# Shaping a minibinder against ferredoxin-1

A valine set in a glycine-rich loop, directly beside a cysteine, is the most distinctive residue of this site on ferredoxin-1, a small iron–sulfur electron carrier from Streptomyces griseolus. Nearby lie a short leucine-bearing helix, a proline–serine pair and a stretch rich in aspartate.

Target sequence: TMRVSADRTVCVGAGLCALTAPGVFDQDDDGIVTVLTAEPAADDDRRTAREAGHLCPSGAVRVVEDTE

Starting binder, a helical design of 79 residues: SPAARRARTERNVRLYQIALEVIERFLRENPGPGPSEGEVLQLMREIMRIARRQGLPPVEAAELRAFVLRMVRLELARR

Structure prediction before any mutation:
């Protein structure tokens, strides 16, 4: 399974995560990341969430996977 | 709305790309000890916060670039 989280205190507000994985992340009115689903299930959401974690410039986005 | 949300995200990404380009260029062209990665990220966070609240146009890059350069010079001068 996959769990995603975001550290809002580290987020620089770039928007790459919300652009990359719009089903998983959004930005609030101040541009800071919000998590729409902490355990994305759809294959596209898991794939794009993983990519968003790699692209995040400040390391605010964390993706943890537990393969079965 | 979903459309407004996407437009805001695309605006933020564009702002980030311009700010990053300006910061990296400034550091490359100004020799001497540079800021740490943490200092650059905090500077970027502050630039992004101010630009969003003031509504600076991301496509008319001259104003944004001038603003970013001003912020970079001020922040580095405080060191």
């Amino acid at each position: 399974t996959m769990r995603v989280s975001a550290d809002r205190t580290v987020c620089v507000g770039a928007g790459l995560c919300a652009l990359t994985a719009p089903g998983v992340f959004d930005q609030d009115d101040d541009g800071i990341v919000t998590v729409l689903t902490a355990e994305p299930a759809a294959d596209d959401d898991r794939r794009t969430a993983r990519e968003a974690g790699h692209l995040c410039p400040s390391g605010a986005v964390r993706v943890v996977e537990d393969t079965e | 709305s979903p459309a407004a949300r996407r437009a805001r995200t695309e605006r933020n990404v564009r702002l980030y790309q311009i700010a990053l380009e300006v910061i990296e260029r400034f550091l490359r062209e100004n020799p001497g000890p540079g800021p740490s990665e943490g200092e650059v990220l905090q500077l970027m966070r502050e630039i992004m916060r101010i630009a969003r609240r003031q509504g600076l146009p991301p496509v008319e890059a001259a104003e944004l670039r001038a603003f970013v350069l001003r912020m970079v010079r001020l922040e580095l001068a405080r060191r």

All structures and outcomes described here come from computer predictions of the complex and its interface, and none has been measured. Each variant is made from and compared with the template, meaning the best design so far. The starting design meets the target through helices 1 and 2.

## 1. What does p.Val13Ala do in binder helix 1?

Result: The variant is a far poorer predicted binder, and valine stays. Binder Val13 rests against target Gly15, Leu16 and Leu19, and its backbone hydrogen-bonds to that of target Ala14. With alanine, the binder cannot be placed reliably. Alanine has the same backbone groups, so the likely cause is the loss of the methyl groups that fill this nonpolar patch.

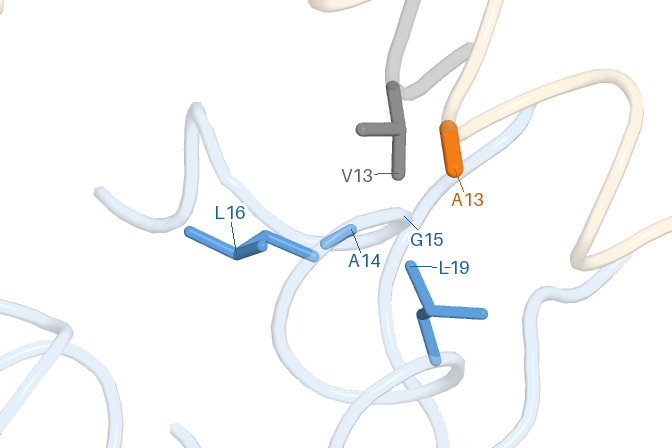
The p.Val13Ala site, with the old side chain in gray, the new one in orange, and target Ala14, Gly15, Leu16 and Leu19 in blue. Only one of the repeated predictions is pictured each time, with dashes for its possible hydrogen bonds; the text goes by what most predictions agree on, which may be fewer bonds.

## 2. How do p.Asn12Tyr in helix 1 and p.Arg52Asn in helix 2 fare together?

Result: Predicted binding is greatly reduced, and neither mutation is kept. In the template, binder Asn12 hydrogen-bonds to target Gln27. Binder Arg52 bonds to the backbone of target Gly13 and Asp30 and lies along Asp30 and Gly31. The variant has no dependable binding geometry. Tyrosine may be too bulky, or asparagine too short to replace arginine, but their effects cannot be separated.

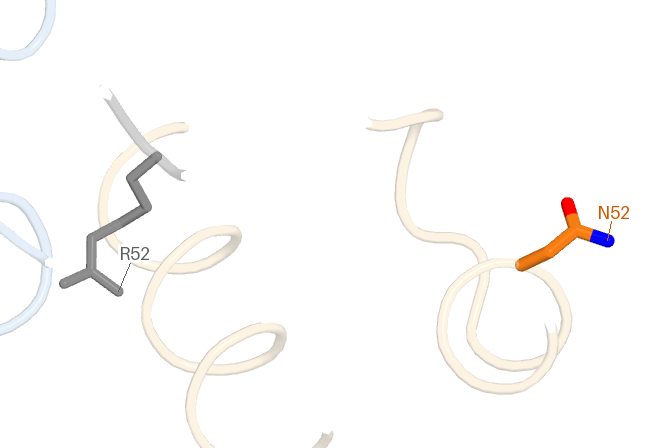
The p.Arg52Asn site, with the old binder laid onto the new pose and no target residue near enough to draw.

## 3. What follows from p.Arg5Asn in helix 1?

Result: Predicted binding is about the same, so the template stands. Binder Arg5 forms a salt bridge with target Asp26, which the shorter, neutral asparagine only grazes. The bridge from binder Arg53 to target Asp30 also disappears. These charge pairs seem to add little, perhaps because water competes well for them.

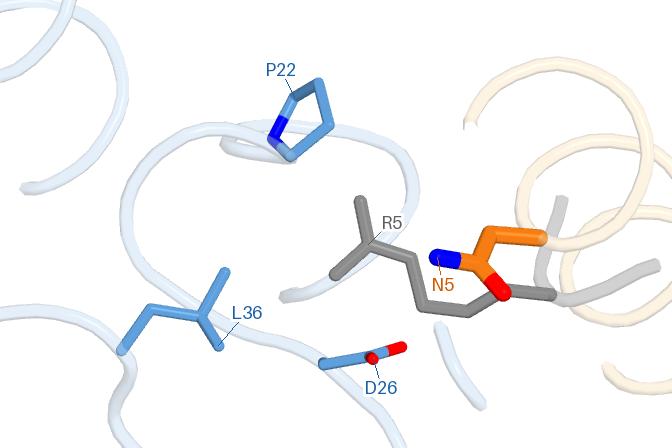
The p.Arg5Asn site with target Pro22, Asp26 and Leu36.

## 4. How does helix 2 respond to p.Arg45Ile?

Result: The mutation is expected to reduce affinity and is dropped. Binder Arg45 donates hydrogen bonds to the backbone of target Thr9 and Cys11 while leaning on target Thr9 and Val12. An isoleucine side chain cannot make such bonds, which may explain why the variant's placement becomes uncertain.

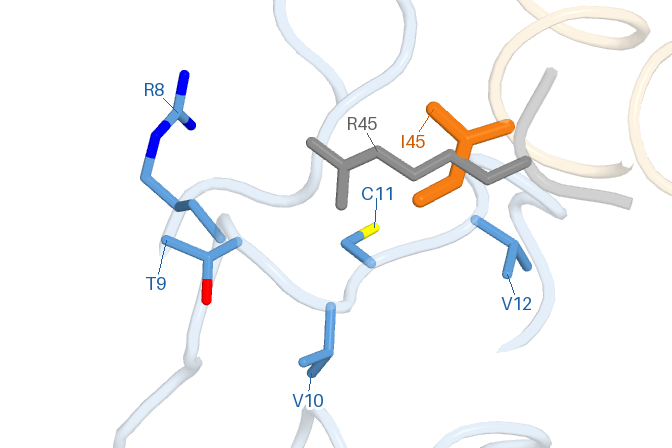
The p.Arg45Ile site with target Arg8, Thr9, Val10, Cys11 and Val12.

## 5. What is the effect of p.Thr9Ile in helix 1?

Result: This variant is a far better predicted binder and becomes the template. Binder Thr9 touched target Gly15, Ala18 and Leu19, and isoleucine sits against Ala18 and Leu19. Trading a hydroxyl for hydrocarbon plausibly suits these nonpolar side chains, which offer no hydrogen-bond partner.

The binder also moves on the target, so the gain may not be purely local. Its Arg70, in helix 3, now contacts target Val12 and bonds to that residue's backbone, and its Arg5 bonds to the backbone of target Phe25. Helix 2 loosens: binder Leu41 leaves target Ser58, binder Met44 leaves target Val12, and binder Arg45 loses its bond to target Thr9.

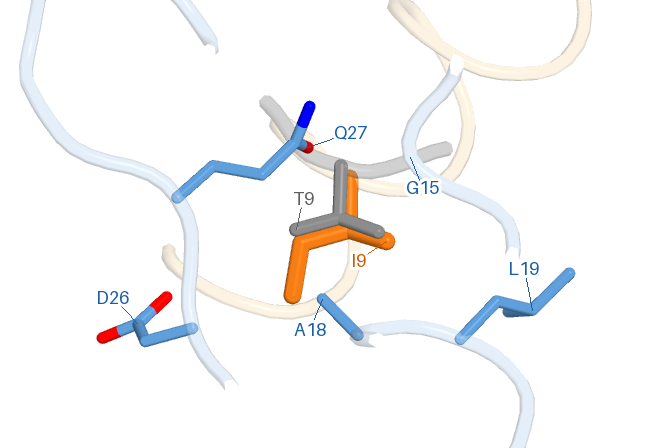
The p.Thr9Ile site with target Gly15, Ala18, Leu19, Asp26 and Gln27.

## 6. What does p.Leu27Met do late in helix 1?

Result: Predicted binding is essentially unchanged, and leucine is retained. Neither side chain makes lasting contact with the target. Elsewhere, binder Phe67 meets target Val12 and the backbone bond between binder Val13 and target Ala14 is lost, with no evident net effect.

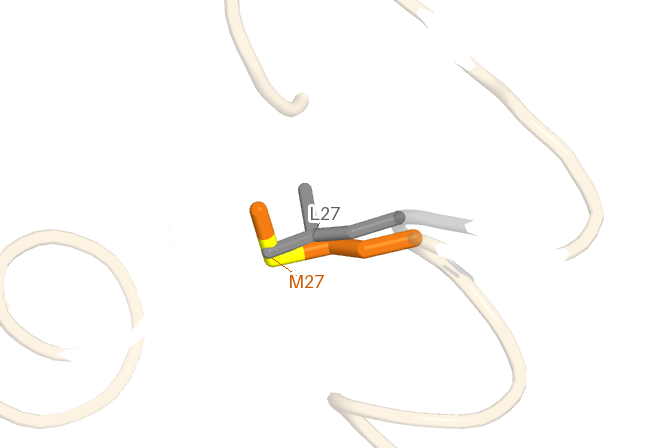
The p.Leu27Met site, with no target residue close enough to show.

## 7. What comes of pairing p.Ala19Leu in helix 1 with p.Gly34Pro in the following loop?

Result: Predicted binding is slightly improved, and both mutations enter the template. Neither position engages the target consistently, before or after, although binder Phe67 now settles against target Gly13. Proline might stiffen the loop, or leucine might firm up the binder's fold, but the small gain cannot be assigned to either.

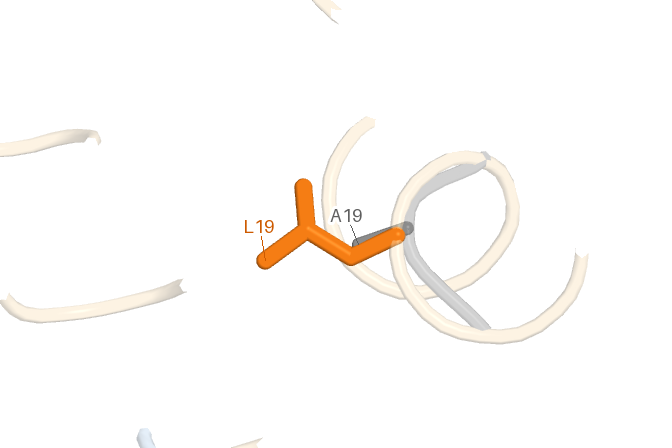
The p.Ala19Leu site, with no target residue within drawing range.

## 8. How do p.Val68Ile and p.Leu74Phe act together in helix 3?

Result: The pair makes a poorer predicted binder and is set aside. Binder position 68 has no stable target contact with either residue, while Phe74 touches target Val12, Pro57 and Ser58, as Leu74 did. Binder Met71 loses contact with target Val12, and binder Val13 loses its backbone bond, although binder Arg8 gains a salt bridge to target Asp26. The extra bulk may disturb the fit, and either mutation could be responsible.

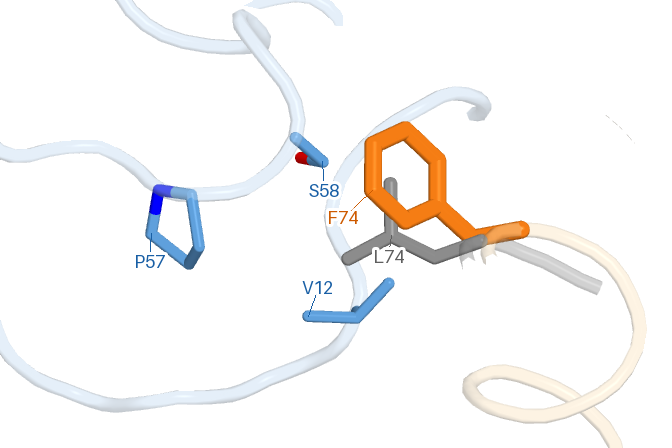
The p.Leu74Phe site with target Val12, Pro57 and Ser58.

## 9. What happens with p.Arg5Ala in helix 1?

Result: Expected affinity hardly moves, and the template keeps arginine. Alanine gives up the salt bridge to target Asp26 and the hydrogen bonds to the backbone of target Pro22 and Phe25. Binder Arg8 may compensate, since it picks up bonds to the backbone of target Asp28 and Asp29. As in variant 3, Arg5 looks well connected yet proves replaceable.

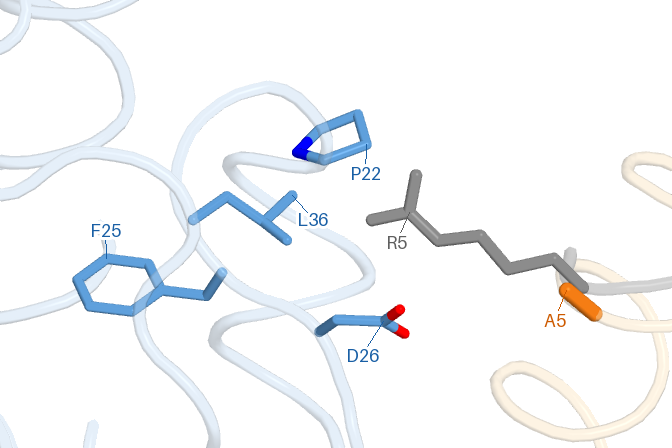
The p.Arg5Ala site with target Pro22, Phe25, Asp26 and Leu36.

## 10. How does p.Leu74Ser fare in helix 3?

Result: Predicted binding is reduced, so leucine remains. Binder Leu74 covers target Val12, Pro57 and Ser58, whereas serine only brushes Val12 and Ser58. The backbone bond from binder Val13 to target Ala14 also goes. Serine is probably too small and polar to cover the valine and proline.

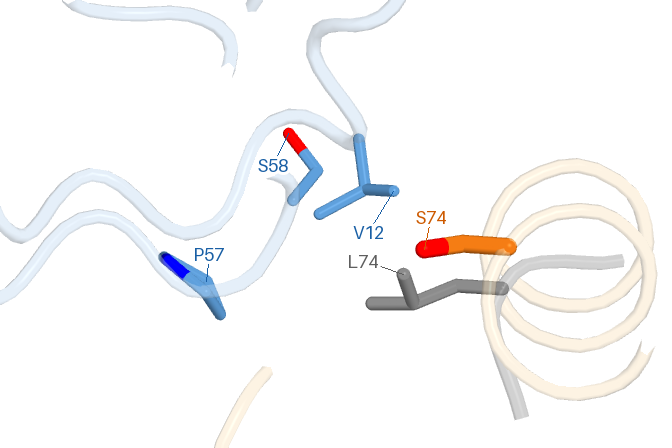
The p.Leu74Ser site with target Val12, Pro57 and Ser58.

## 11. What does p.Leu74Asn do at the same position?

Result: This mutation is expected to reduce affinity sharply and is not kept. Asparagine holds none of leucine's target contacts, and the binder repositions. Binder Phe67 leaves target Gly13, and binder Arg70 lets go of target Val12. Helix 2 gains contacts instead, with Leu41 against target Val12 and Ser58 and Arg45 bonded to the backbone of target Arg8. Asparagine is close to leucine in shape, so its polarity is the likely problem.

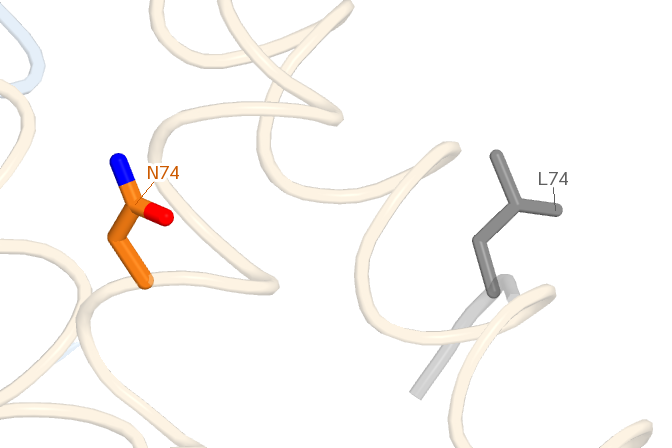
The p.Leu74Asn site, with the old binder superimposed on the new pose and no target residue near enough to draw.

## 12. What follows from p.Gln17Phe in helix 1?

Result: The mutation is expected to enhance affinity and joins the template. Binder Gln17 had no regular partner on the target, but phenylalanine reaches target Leu16. The ring probably extends the nonpolar face formed by binder Ile9 and Val13, which lie on the preceding helical turns.

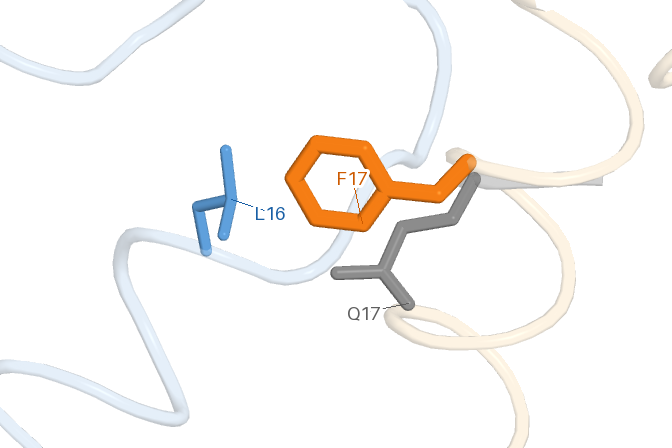
The p.Gln17Phe site with target Leu16.

## 13. How does helix 3 respond to p.Phe67Arg?

Result: The variant is about as good a predicted binder as the template, which keeps phenylalanine. Binder Phe67 lies against target Gly13, and arginine instead hydrogen-bonds to that glycine's backbone. Binder Arg8 gains a salt bridge to target Asp26, but binder Arg70 loses its bond to target Val12, and binder Leu74 slips off target Pro57. The gains and losses appear to cancel.

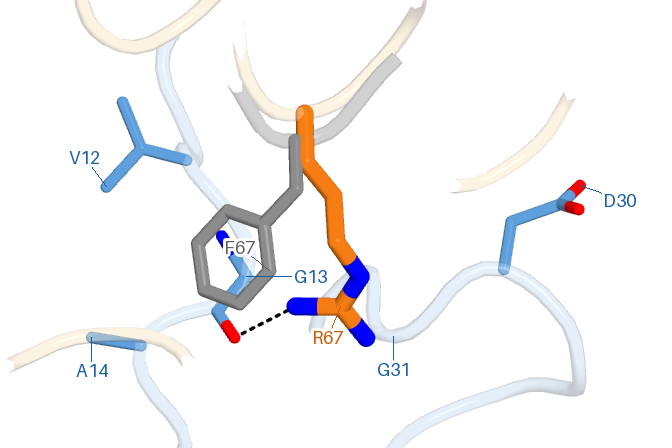
The p.Phe67Arg site with target Val12, Gly13, Ala14, Asp30 and Gly31.

## 14. What is the effect of p.Gln42Arg in helix 2?

Result: Predicted binding stays about level, and the mutation is not carried forward. Neither residue at binder position 42 keeps in touch with the target. A salt bridge appears between binder Arg8 and target Asp29, another charge pair with no clear benefit.

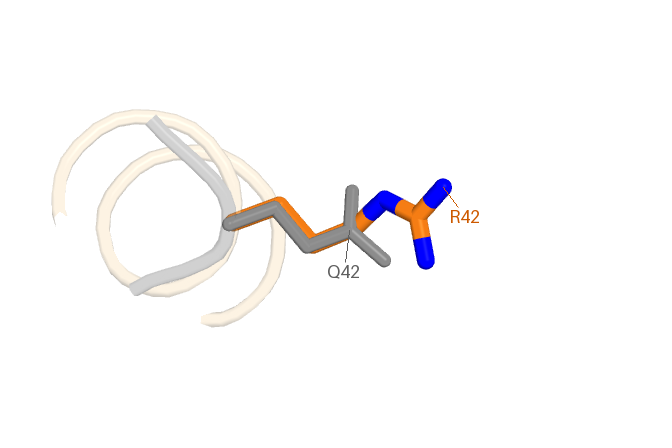
The p.Gln42Arg site, with no target residue close enough to show.

## 15. What does p.Val68Ile do on its own in helix 3?

Result: Predicted binding is slightly reduced, and valine stays. Binder position 68 again makes no lasting target contact. Binder Arg5 trades target Pro22 and Phe25 for the Gln27 backbone and a salt bridge with Asp29, while binder Arg8 bonds to the backbone of target Asp29. These changes do not readily explain the dip. The mutation may have contributed to the loss in variant 8, though the template has changed since.

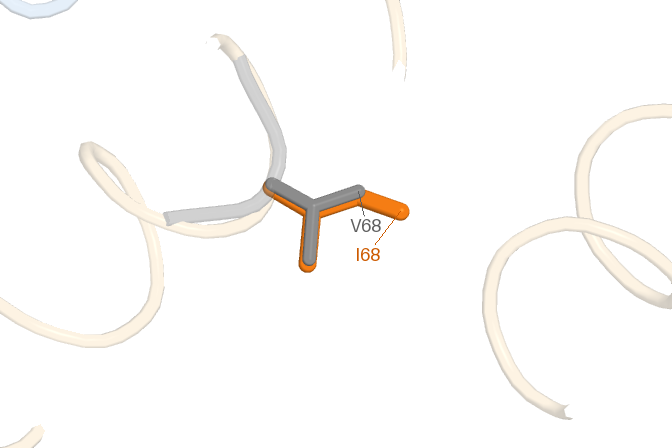
The p.Val68Ile site, with no target residue within drawing range.

## 16. What happens with p.Leu74Glu in helix 3?

Result: The variant is a poorer predicted binder, and the template holds. Glutamate still lies against target Val12 and Ser58 but loses leucine's contact with Pro57. Binder Arg73 forms new bonds to the backbone of target Thr9 and Val10, without making up the difference. A charge is probably unwelcome on this largely nonpolar patch of an acidic target.

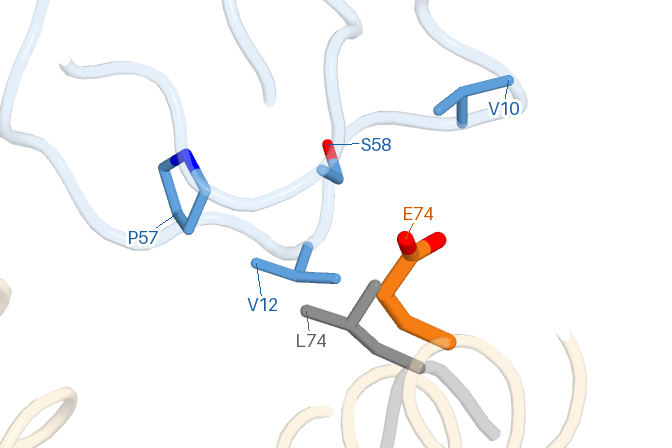
The p.Leu74Glu site with target Val10, Val12, Pro57 and Ser58.

## The final design

The best design is variant 12, which carries p.Thr9Ile, p.Gln17Phe, p.Ala19Leu and p.Gly34Pro. It is a far better predicted binder than the starting design, and its interface is modelled with confidence.

Final sequence: SPAARRARIERNVRLYFILLEVIERFLRENPGPPPSEGEVLQLMREIMRIARRQGLPPVEAAELRAFVLRMVRLELARR

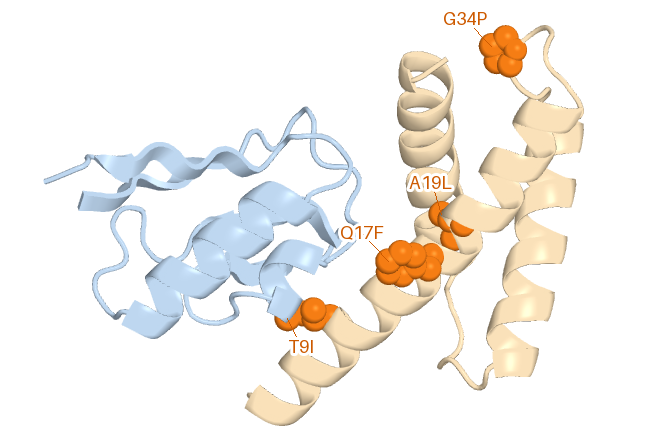
The whole final complex, with the target in pale blue, the binder in pale orange and the side chains that differ from the start as orange spheres.

## What this target wants from a binder

The predictions favor nonpolar coverage of two patches, supplied in the final design by helices 1 and 3. On the patch formed by target Gly15, Leu16, Ala18 and Leu19, they favor branched hydrocarbon side chains at binder positions 9 and 13 and a large nonpolar one, such as phenylalanine, at 17. Alongside, binder Asn12 hydrogen-bonds to target Gln27, and binder Tyr16 lies against target Ala14 and Pro57, though neither was tested alone.

On the patch formed by target Val12, Pro57 and Ser58, the predictions favor leucine at binder position 74. Binder Met71 and Arg70 help enclose Val12, and binder Arg70 and Arg78 bond to the backbone of target Val12 and Pro57, respectively. These supporting residues were never mutated. Binder position 67 accepts either phenylalanine or arginine next to target Gly13.

The predictions argue against shrinking binder Val13, placing polar or charged residues at 74, or adding bulk at 68 and 74 together. They also favor keeping binder Arg45 while helix 2 carries part of the interface. Salt bridges to the target's aspartates come and go with little apparent effect, and the clearest predicted gains come from placing nonpolar side chains against the target's short helix.